Side-chain requirements of a minibinder for a viral ACB domain

The site poses a mixed chemical problem. One part is a helical surface where leucines and tyrosines lie among charged side chains. The other is an aromatic stretch, with two phenylalanines in a loop and a third at the start of the next helix. A binder must cover both while finding partners for the polar groups it buries.

The target is an ACB domain-containing protein from a viral metagenome, possibly a single domain of it: MSTDINVIFNQAANDASKLVGKVNDDALLQVYGLYKQATVGDNNTEKPSFFNFKASKKWEAWDSLKGMSKLLAQGQYIKVIKDLIAKNNL

The starting design is a helical minibinder of 90 residues: SEDAYDRLINRMLTQPTEKQIDKALEKADRLAERAEKSDDPEIKELAKPLRSLKSEYEKAGDEDEKDDAASQIINLVAYLAKKLKKYEKQ

The two are predicted to dock like this:
Amino acid sequence: MSTDINVIFNQAANDASKLVGKVNDDALLQVYGLYKQATVGDNNTEKPSFFNFKASKKWEAWDSLKGMSKLLAQGQYIKVIKDLIAKNNL
Amino acid sequence: SEDAYDRLINRMLTQPTEKQIDKALEKADRLAERAEKSDDPEIKELAKPLRSLKSEYEKAGDEDEKDDAASQIINLVAYLAKKLKKYEKQ
């Protein structure tokens, strides 16, 4: 079977559920930002209210990747997921 | 789906404790009233969001909505408590 980056990306996204309870918030936010950059592209949304900390941290993680191509974000997402899974013996 | 992924990450991020939620709810009405009466327009305009969040918390139909409202209430109560204390010292 041919190996398509989209197939590998989707496999990595499915594997992300294995990280439940295994990684800290910073790692989860990095994974989230890369996922949004890979699937949506640049963040063009309004910043959430300052007291919505979870939404703000997710927004900032995504916003920090503005300018990164979807293809590069896919590749980096795959790498980060694989590294986190390996680091945590999953 | 992207909505399912967003909900998964949101659940995996650190959540407030029930004690933190209860304590913030106890203070919410008083702090909203104090904010509404403040001379500082930035503080004054936070009274409505706090009251709205408390209503959202009380009406929430699922745990994700309830947790998101609670997190925002905790953060806004902490912010207002600090700002109103500092404002009064000036």
């Amino acid at each position: 079977m041919s190996t398509d980056i989209n197939v590998i990306f989707n496999q990595a996204a499915n594997d992300a559920s294995k990280l439940v309870g295994k990684v800290n918030d910073d790692a989860l936010l990095q994974v989230y930002g890369l996922y949004k950059q890979a699937t949506v592209g640049d963040n063009n949304t309004e910043k959430p209210s300052f007291f919505n900390f979870k939404a703000s941290k997710k927004w900032e993680a995504w916003d920090s990747l503005k300018g990164m191509s979807k293809l590069l974000a896919q590749g980096q997402y795959i790498k980060v997921i694989k590294d986190l899974i390996a680091k945590n013996n999953l | 789906s992207e909505d399912a992924y967003d909900r998964l990450i949101n659940r995996m991020l650190t959540q407030p404790t029930e004690k933190q939620i209860d304590k913030a709810l106890e203070k919410a009405d008083r702090l909203a009233e104090r904010a509404e009466k403040s001379d500082d327009p930035e503080i004054k305009e936070l009274a409505k969001p706090l009251r709205s969040l408390k209503s959202e918390y009380e009406k929430a139909g699922d745990e994700d909505e309830k947790d998101d409202a609670a997190s925002q209430i905790i953060n806004l109560v902490a912010y207002l408590a600090k700002k109103l204390k500092k404002y009064e010292k000036q």

All structures and binding effects described here are computed, not measured.

The binder's first helix and the following loop lie along the target's helical surface, while its third and fourth helices meet target Phe50, Phe51 and Phe53. Every mutation is in the binder, and each round is made on and compared with the baseline, the best design up to that point.

Round 1. Mutating serine 71 to aspartate improves predicted affinity for the target. In the fourth helix, Ser71 only grazes target Phe51 and Lys54, whereas Asp71 hydrogen-bonds to the backbone of target Phe53 and rests against Lys54. A short carboxylate probably suits this spot because it can accept a backbone hydrogen bond while lying near a positive charge. Asp71 enters the baseline.

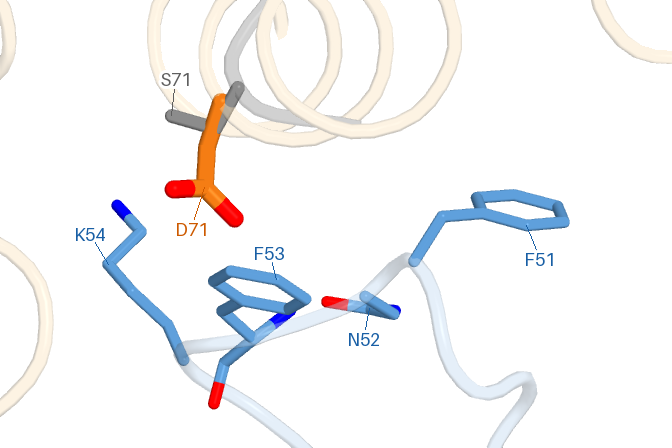
Serine 71 to aspartate, with the old side chain in gray, the new one in orange, and target Phe51, Asn52, Phe53 and Lys54 in blue. Each close-up shows one of several predicted models, with close polar atoms joined by dashes; only those that persist from model to model count as bonds in the text.

Round 2. When introduced together, glutamate 2 to serine, glutamine 15 to aspartate and aspartate 71 to tryptophan severely impair predicted binding. No reliable pose emerges, so the new contacts are unknown. The mutations remove the Glu2 salt bridge to target Lys36 and the carboxylate at position 71, and either loss could contribute. The baseline stands.

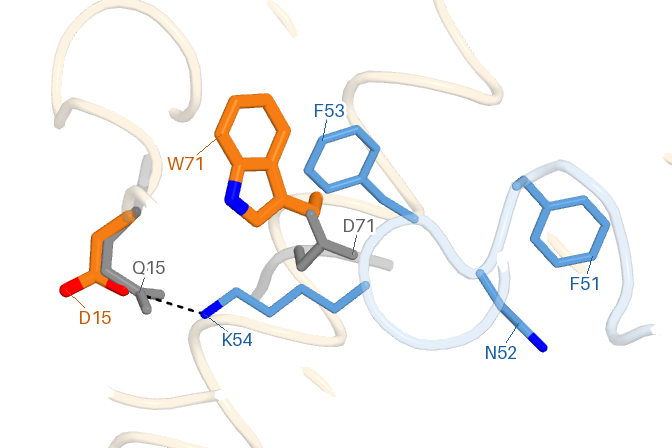
Aspartate 71 to tryptophan and glutamine 15 to aspartate, beside target Phe51, Asn52, Phe53 and Lys54.

Round 3. Modelled binding strength for the variant with glutamate 2 to histidine, glutamine 15 to glutamate and aspartate 71 to glutamate is far below the baseline. His2 contacts target Thr39 in place of the Lys36 salt bridge. Glu15 gains a salt bridge to target Lys54, but binder Asp68 loses its own, and Glu71 lacks the hydrogen bond to the target backbone. Keeping the charge at position 71 evidently does not guarantee the same geometry. The set is dropped.

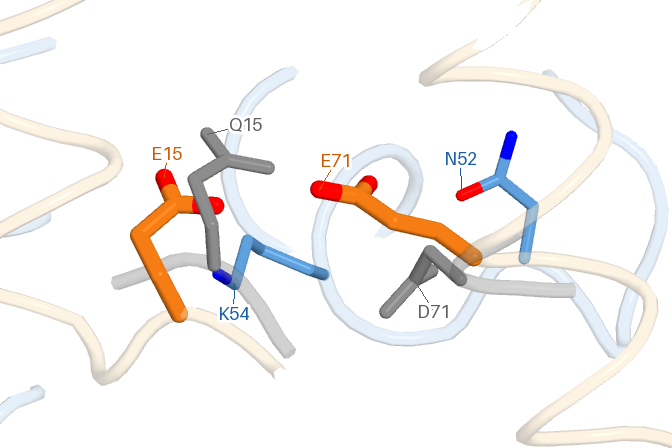
Aspartate 71 to glutamate and glutamine 15 to glutamate near target Asn52 and Lys54, with the old binder laid onto the new pose.

Round 4. Tyrosine 5 to lysine, with proline 49 to valine, greatly weakens predicted affinity. In the first helix, Tyr5 lies against target Tyr32, Tyr35 and Tyr77 and hydrogen-bonds to the last, while Lys5 retains only Tyr35. Val49 makes fuller contact with target Phe51 than proline does, but Asp71 loses its backbone hydrogen bond. Replacing a ring with a flexible cation among tyrosines is a plausible cost. Neither mutation is kept.

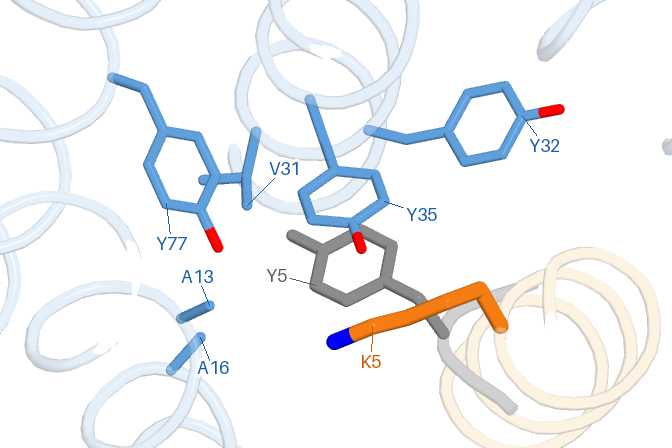
Tyrosine 5 to lysine, with surrounding target residues including Tyr32, Tyr35 and Tyr77.

Round 5. In this binder, serine 1 to tryptophan and methionine 12 to tryptophan together impair predicted binding. Trp1 adds packing on target Ala13 and Tyr35 and a hydrogen bond to the latter. Trp12 keeps target Val20 and Leu28 and exchanges Leu19 for Ser17. Elsewhere, some contacts appear, while binder Leu13 leaves target Leu28 and the Asp68 salt bridge breaks. These shifts do not identify which mutation is responsible, and the baseline is unchanged.

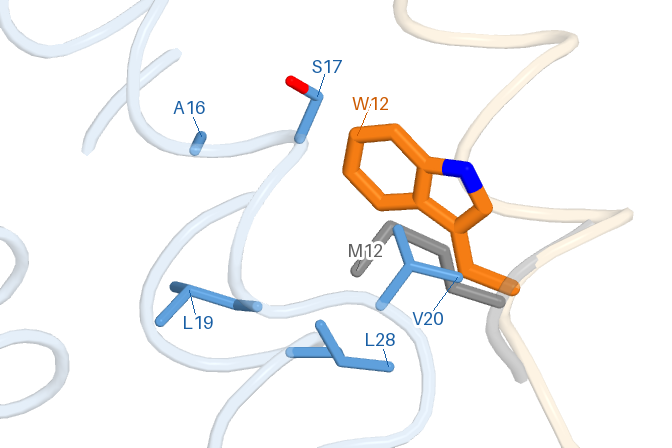
Methionine 12 to tryptophan, among target Ala16, Ser17, Leu19, Val20 and Leu28.

Round 6. For glutamate 2 to asparagine with asparagine 75 to arginine, computed binding strength is lower than for the baseline. Asn2 replaces the salt bridge with hydrogen bonds to target Lys36 and Thr39. In the fourth helix, Arg75 still touches target Phe51 and Phe53 but lacks the hydrogen bond from Asn75 to the Phe51 backbone, and Asp71 also loses its backbone bond. Weaker polar anchoring may explain the decline. The pair is discarded.

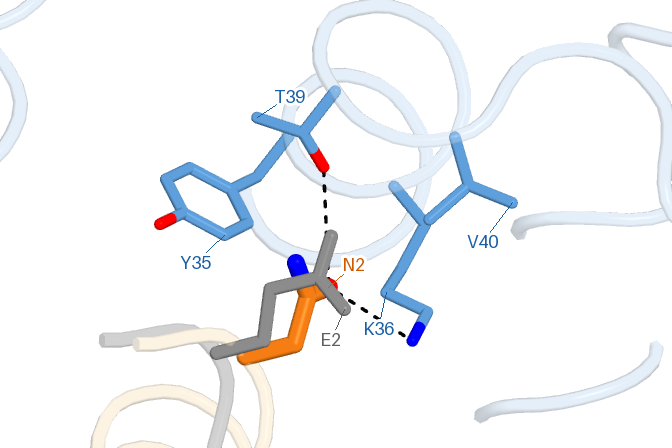
Glutamate 2 to asparagine, near target Tyr35, Lys36, Thr39 and Val40.

Round 7. Combining serine 1 to tyrosine, glutamate 2 to valine and asparagine 75 to phenylalanine sharply weakens predicted affinity. Neither Tyr1 nor Val2 holds a stable target contact. Phe75 lies against target Phe50 and Phe51, but its ring cannot reproduce the asparagine's hydrogen bond. Asp71 trades its backbone bond for a salt bridge to target Lys54, and Asp68 loses that partner. The aromatic packing apparently fails to offset the combined losses, and the baseline stands.

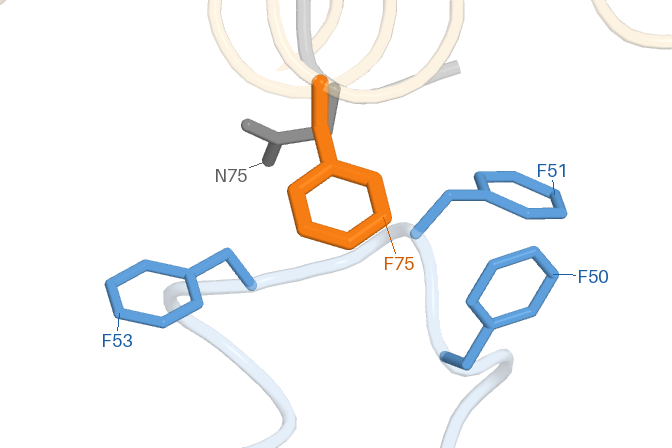
Asparagine 75 to phenylalanine, beside target Phe50, Phe51 and Phe53.

Round 8. Introducing aspartate 67 to glutamate, aspartate 71 to phenylalanine and leucine 76 to tyrosine badly impairs predicted binding. The complex cannot be modelled with confidence. All of these positions are in the fourth helix, where Phe71 removes a hydrogen-bond acceptor and Tyr76 enlarges a residue already touching target Phe51. Crowding is possible but unconfirmed. None is retained.

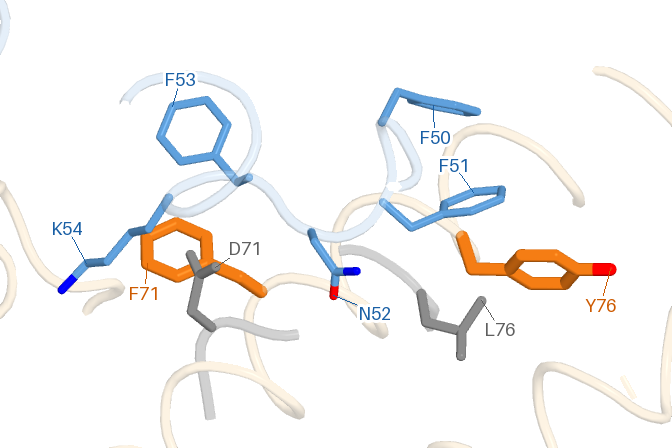
Aspartate 71 to phenylalanine and leucine 76 to tyrosine, along target Phe50 through Lys54.

Round 9. With methionine 12 to leucine, leucine 46 to phenylalanine and asparagine 75 to lysine, expected binding strength falls far below the baseline. The pose is too uncertain to interpret. The mutations alter the residues that cover target Leu19, Val20 and Leu28, rest on target Phe50, and hydrogen-bond to the target Phe51 backbone, respectively. Their effects cannot be separated, and the set is dropped.

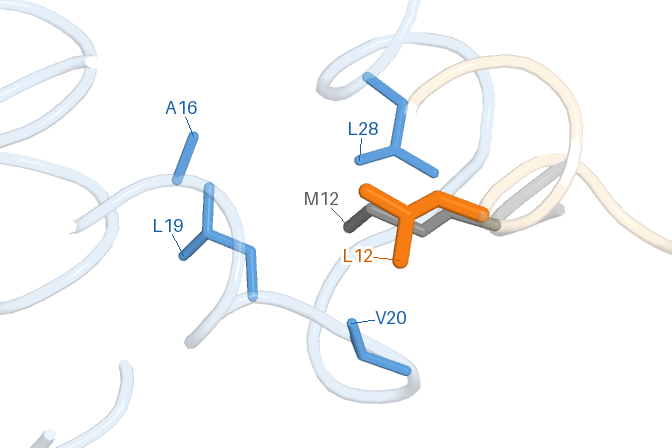
Methionine 12 to leucine, near target Ala16, Leu19, Val20 and Leu28.

Round 10. Leucine 53 to tyrosine weakens predicted affinity. In the binder's third helix, Leu53 sits against target Phe51, whereas Tyr53 only brushes that ring and target Ser49. Binder Leu46 shifts from target Phe50 to Phe51, and the Asp68 salt bridge is lost. The longer, more polar side chain seems to fit the loop less well than leucine, which stays.

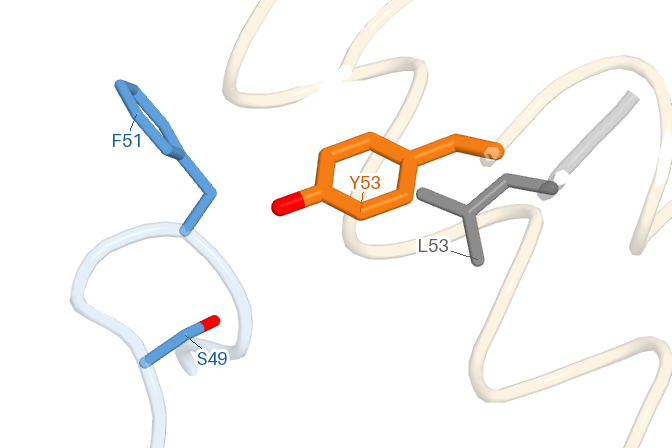
Leucine 53 to tyrosine, beside target Ser49 and Phe51.

Round 11. When placed in this binder, threonine 14 to valine and leucine 46 to valine impair predicted binding. In the loop after the first helix, Thr14 hydrogen-bonds to target Asp25 through both backbone and side chain, and Val14 keeps only the backbone bond. Val46 still reaches target Phe50, but the Asp68 salt bridge and Asp71 backbone bond disappear. Putting a methyl group in place of a hydroxyl beside a carboxylate is a likely penalty. The pair is discarded.

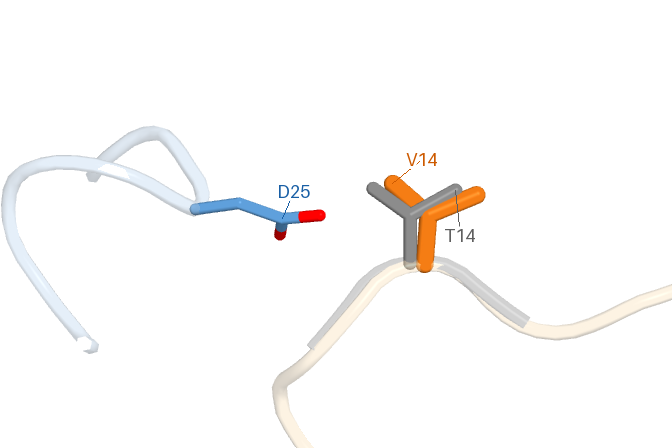
Threonine 14 to valine, next to target Asp25.

Round 12. Computed binding strength for isoleucine 9 to phenylalanine with aspartate 67 to valine is higher than for the baseline. In the first helix, Ile9 rests on target Tyr32 alone, while Phe9 also reaches Leu28, Leu29 and Lys58. Val67 has no lasting contact, giving up a marginal one with target Lys54, and binder Tyr5 loses target Tyr77. Better filling of a largely hydrophobic patch is the likeliest explanation, although Phe9 is not tested alone. Both mutations enter the baseline.

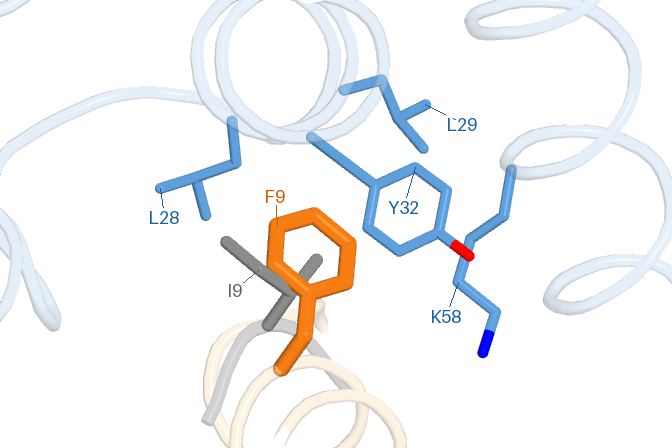
Isoleucine 9 to phenylalanine, among target Leu28, Leu29, Tyr32 and Lys58.

Round 13. Aspartate 68 to asparagine leaves predicted affinity about as it is. In this baseline, Asp68 no longer pairs with target Lys54, and both it and Asn68 merely graze target Asn52. The charge therefore seems dispensable in this pose. Asp68 remains.

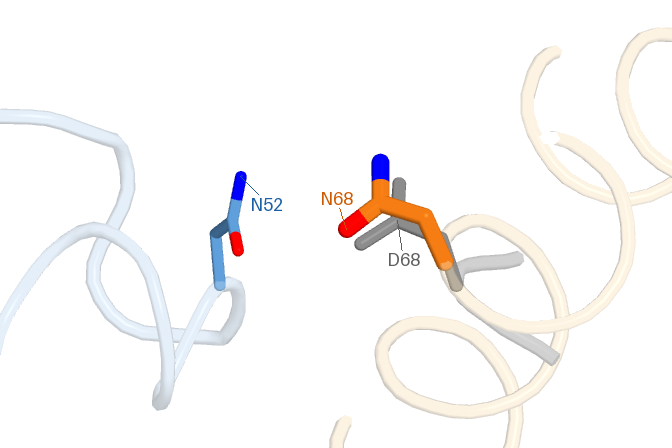
Aspartate 68 to asparagine, near target Asn52.

Round 14. When introduced into the first helix, leucine 8 to phenylalanine has essentially no effect on predicted binding. Leu8 has no persistent target contact in this baseline, and Phe8 only skims target Ser17. The ring probably lies too far toward the rim to bury much surface. Leu8 stays.

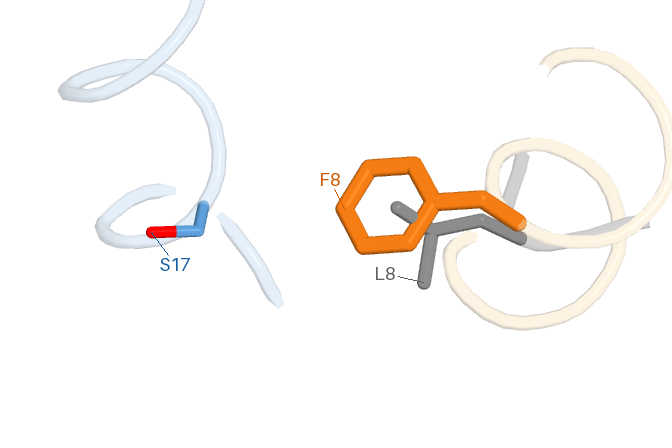
Leucine 8 to phenylalanine, near target Ser17.

Round 15. For methionine 12 to tryptophan, glutamate 18 to glutamine and glutamate 56 to arginine together, modelled binding strength exceeds the baseline. Trp12 keeps the methionine's contacts with target Val20 and Leu28 and extends to Ala16 and Ser17. Binder Asp6 gains a salt bridge to target Lys36, and Asn10 a backbone hydrogen bond with target Lys54. Positions 18 and 56 have no stable target contact, but do change the binder's net charge. Trp12 also appears in the weaker variant of round 5, so the difference may reflect the accompanying mutations or the presence of Phe9. The whole set is carried forward.

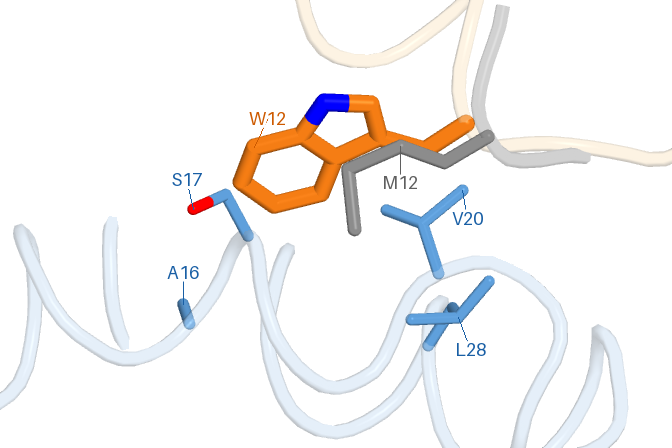
Methionine 12 to tryptophan, against target Ala16, Ser17, Val20 and Leu28.

Round 16. Leucine 13 to proline, proline 49 to valine and aspartate 71 to tyrosine together greatly weaken predicted affinity. No dependable pose results. In the baseline, Leu13 contacts target Asp25, Leu29 and Lys54, and Asp71 now forms a salt bridge with that lysine. Proline could distort the binder's loop, and tyrosine removes the charge, but neither cause is established. The baseline stands.

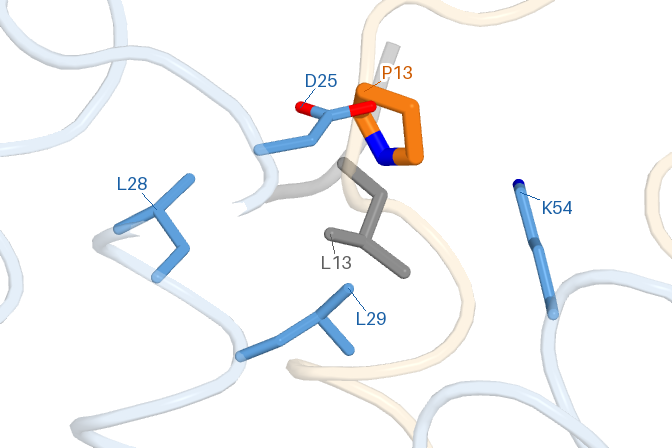
Leucine 13 to proline near target Asp25, Leu28, Leu29 and Lys54, with the variant laid onto the earlier design's pose.

Round 17. Introducing tryptophan 12 to leucine, threonine 14 to serine and tyrosine 79 to lysine severely impairs predicted binding. Leu12 retains only target Val20, and binder Asp6 loses its salt bridge to target Lys36. Ser14 preserves the hydrogen bonds to target Asp25, while Lys79 still touches target Phe50, though without a ring. Reduced nonpolar coverage at position 12, and perhaps 79, is a reasonable explanation. None is kept.

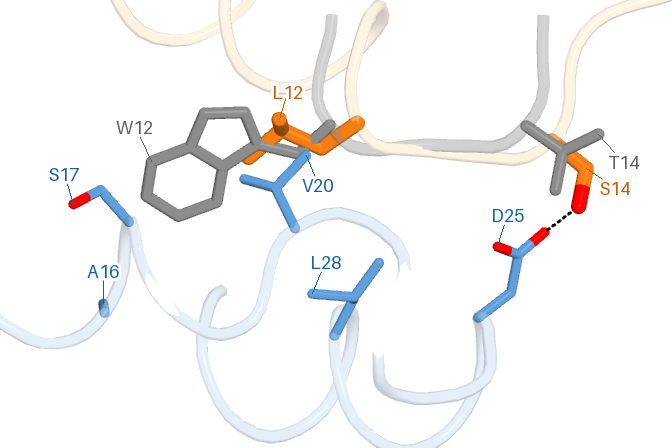
Tryptophan 12 to leucine and threonine 14 to serine, with target Ala16, Ser17, Val20, Asp25 and Leu28.

Round 18. Expected binding strength for the asparagine 75 to tryptophan variant is lower than for the baseline. Trp75 keeps target Phe53 but loses both packing and the backbone hydrogen bond with Phe51, and binder Gln15 loses its hydrogen bond to target Lys54. This isolated mutation suggests that a small amide suits the position better than a bulky ring, consistent with rounds 6, 7 and 9. Asn75 stays.

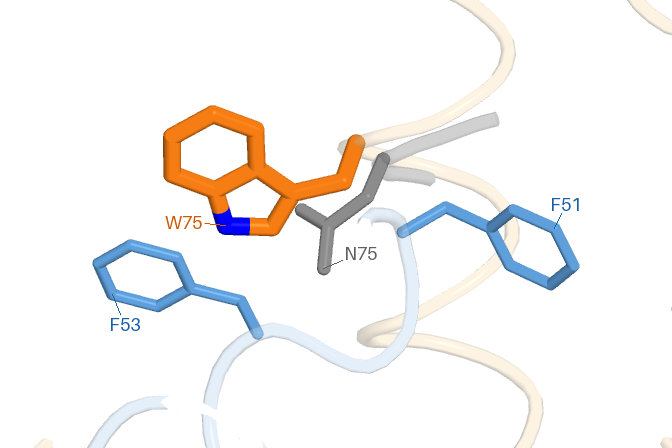
Asparagine 75 to tryptophan, beside target Phe51 and Phe53.

Round 19. Tyrosine 5 to phenylalanine, leucine 76 to arginine and tyrosine 79 to phenylalanine together sharply weaken predicted affinity. Phe5 preserves contact with target Tyr32 and Tyr35, Arg76 still touches target Phe51, and Phe79 reaches both Phe50 and Phe51. However, binder Leu53 loses Phe51 and Leu46 moves off Phe50. A charge at position 76 may disturb this nonpolar cluster, though the contacts do not readily explain so large a decline. The set is dropped.

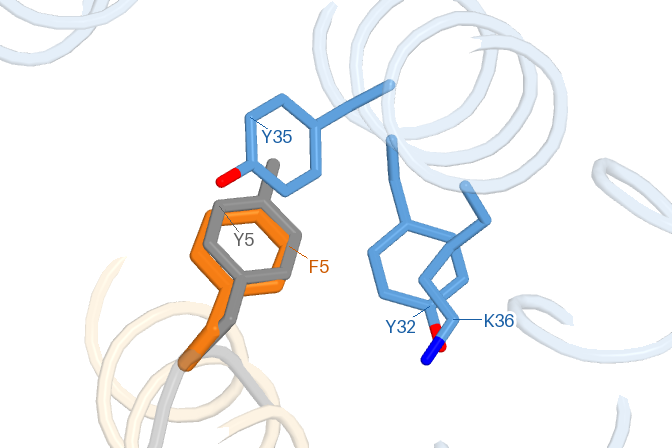
Tyrosine 5 to phenylalanine, near target Tyr32, Tyr35 and Lys36.

The best design overall is that of round 15: SEDAYDRLFNRWLTQPTQKQIDKALEKADRLAERAEKSDDPEIKELAKPLRSLKSRYEKAGDEDEKVDAADQIINLVAYLAKKLKKYEKQ

It differs from the start at Phe9, Trp12, Gln18, Arg56, Val67 and Asp71. Its predicted binding is far better than that of the starting design, and its interface is modelled with confidence.

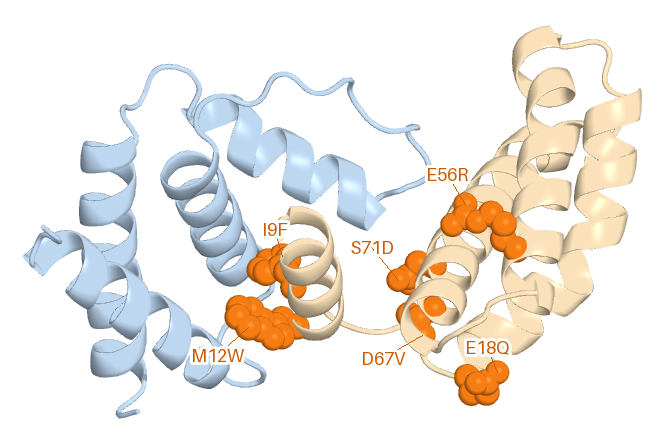
The final complex, with the target in pale blue, the binder in pale orange, and side chains that differ from the start as orange spheres.

Against the target's helical surface, the predictions favor aromatic side chains in the binder's first helix: Tyr5 on target Tyr32 and Tyr35, Phe9 among Leu28, Leu29, Tyr32 and Lys58, and Trp12 over Ala16, Ser17, Val20 and Leu28. Support for each comes from combined mutations, and Trp12 helps only in some contexts, if it is the cause at all. Binder Leu13 extends this packing. Around it, the favored design pairs Asp6 with target Lys36 and Lys58, a hydroxyl at position 14 with target Asp25, and Asn10 and Gln15 with target Lys54.

At the aromatic loop, the predictions favor enclosing target Phe50 and Phe51 with binder Leu46, Leu53, Gln72, Leu76 and Tyr79, and placing short polar residues alongside: Asp71 by target Lys54, and Asn75 at the Phe51 backbone. Single mutations support the choices at positions 53, 71 and 75, while positions 8 and 68 tolerate the substitutions tried. The predictions disfavor tyrosine at 53 and tryptophan at 75. Less certainly, because the evidence comes from combinations, they also argue against rings or glutamate at 71, positive charges at 5, 75, 76 or 79, leucine at 12, proline at 13, valine at 14, and removing the acid at 2.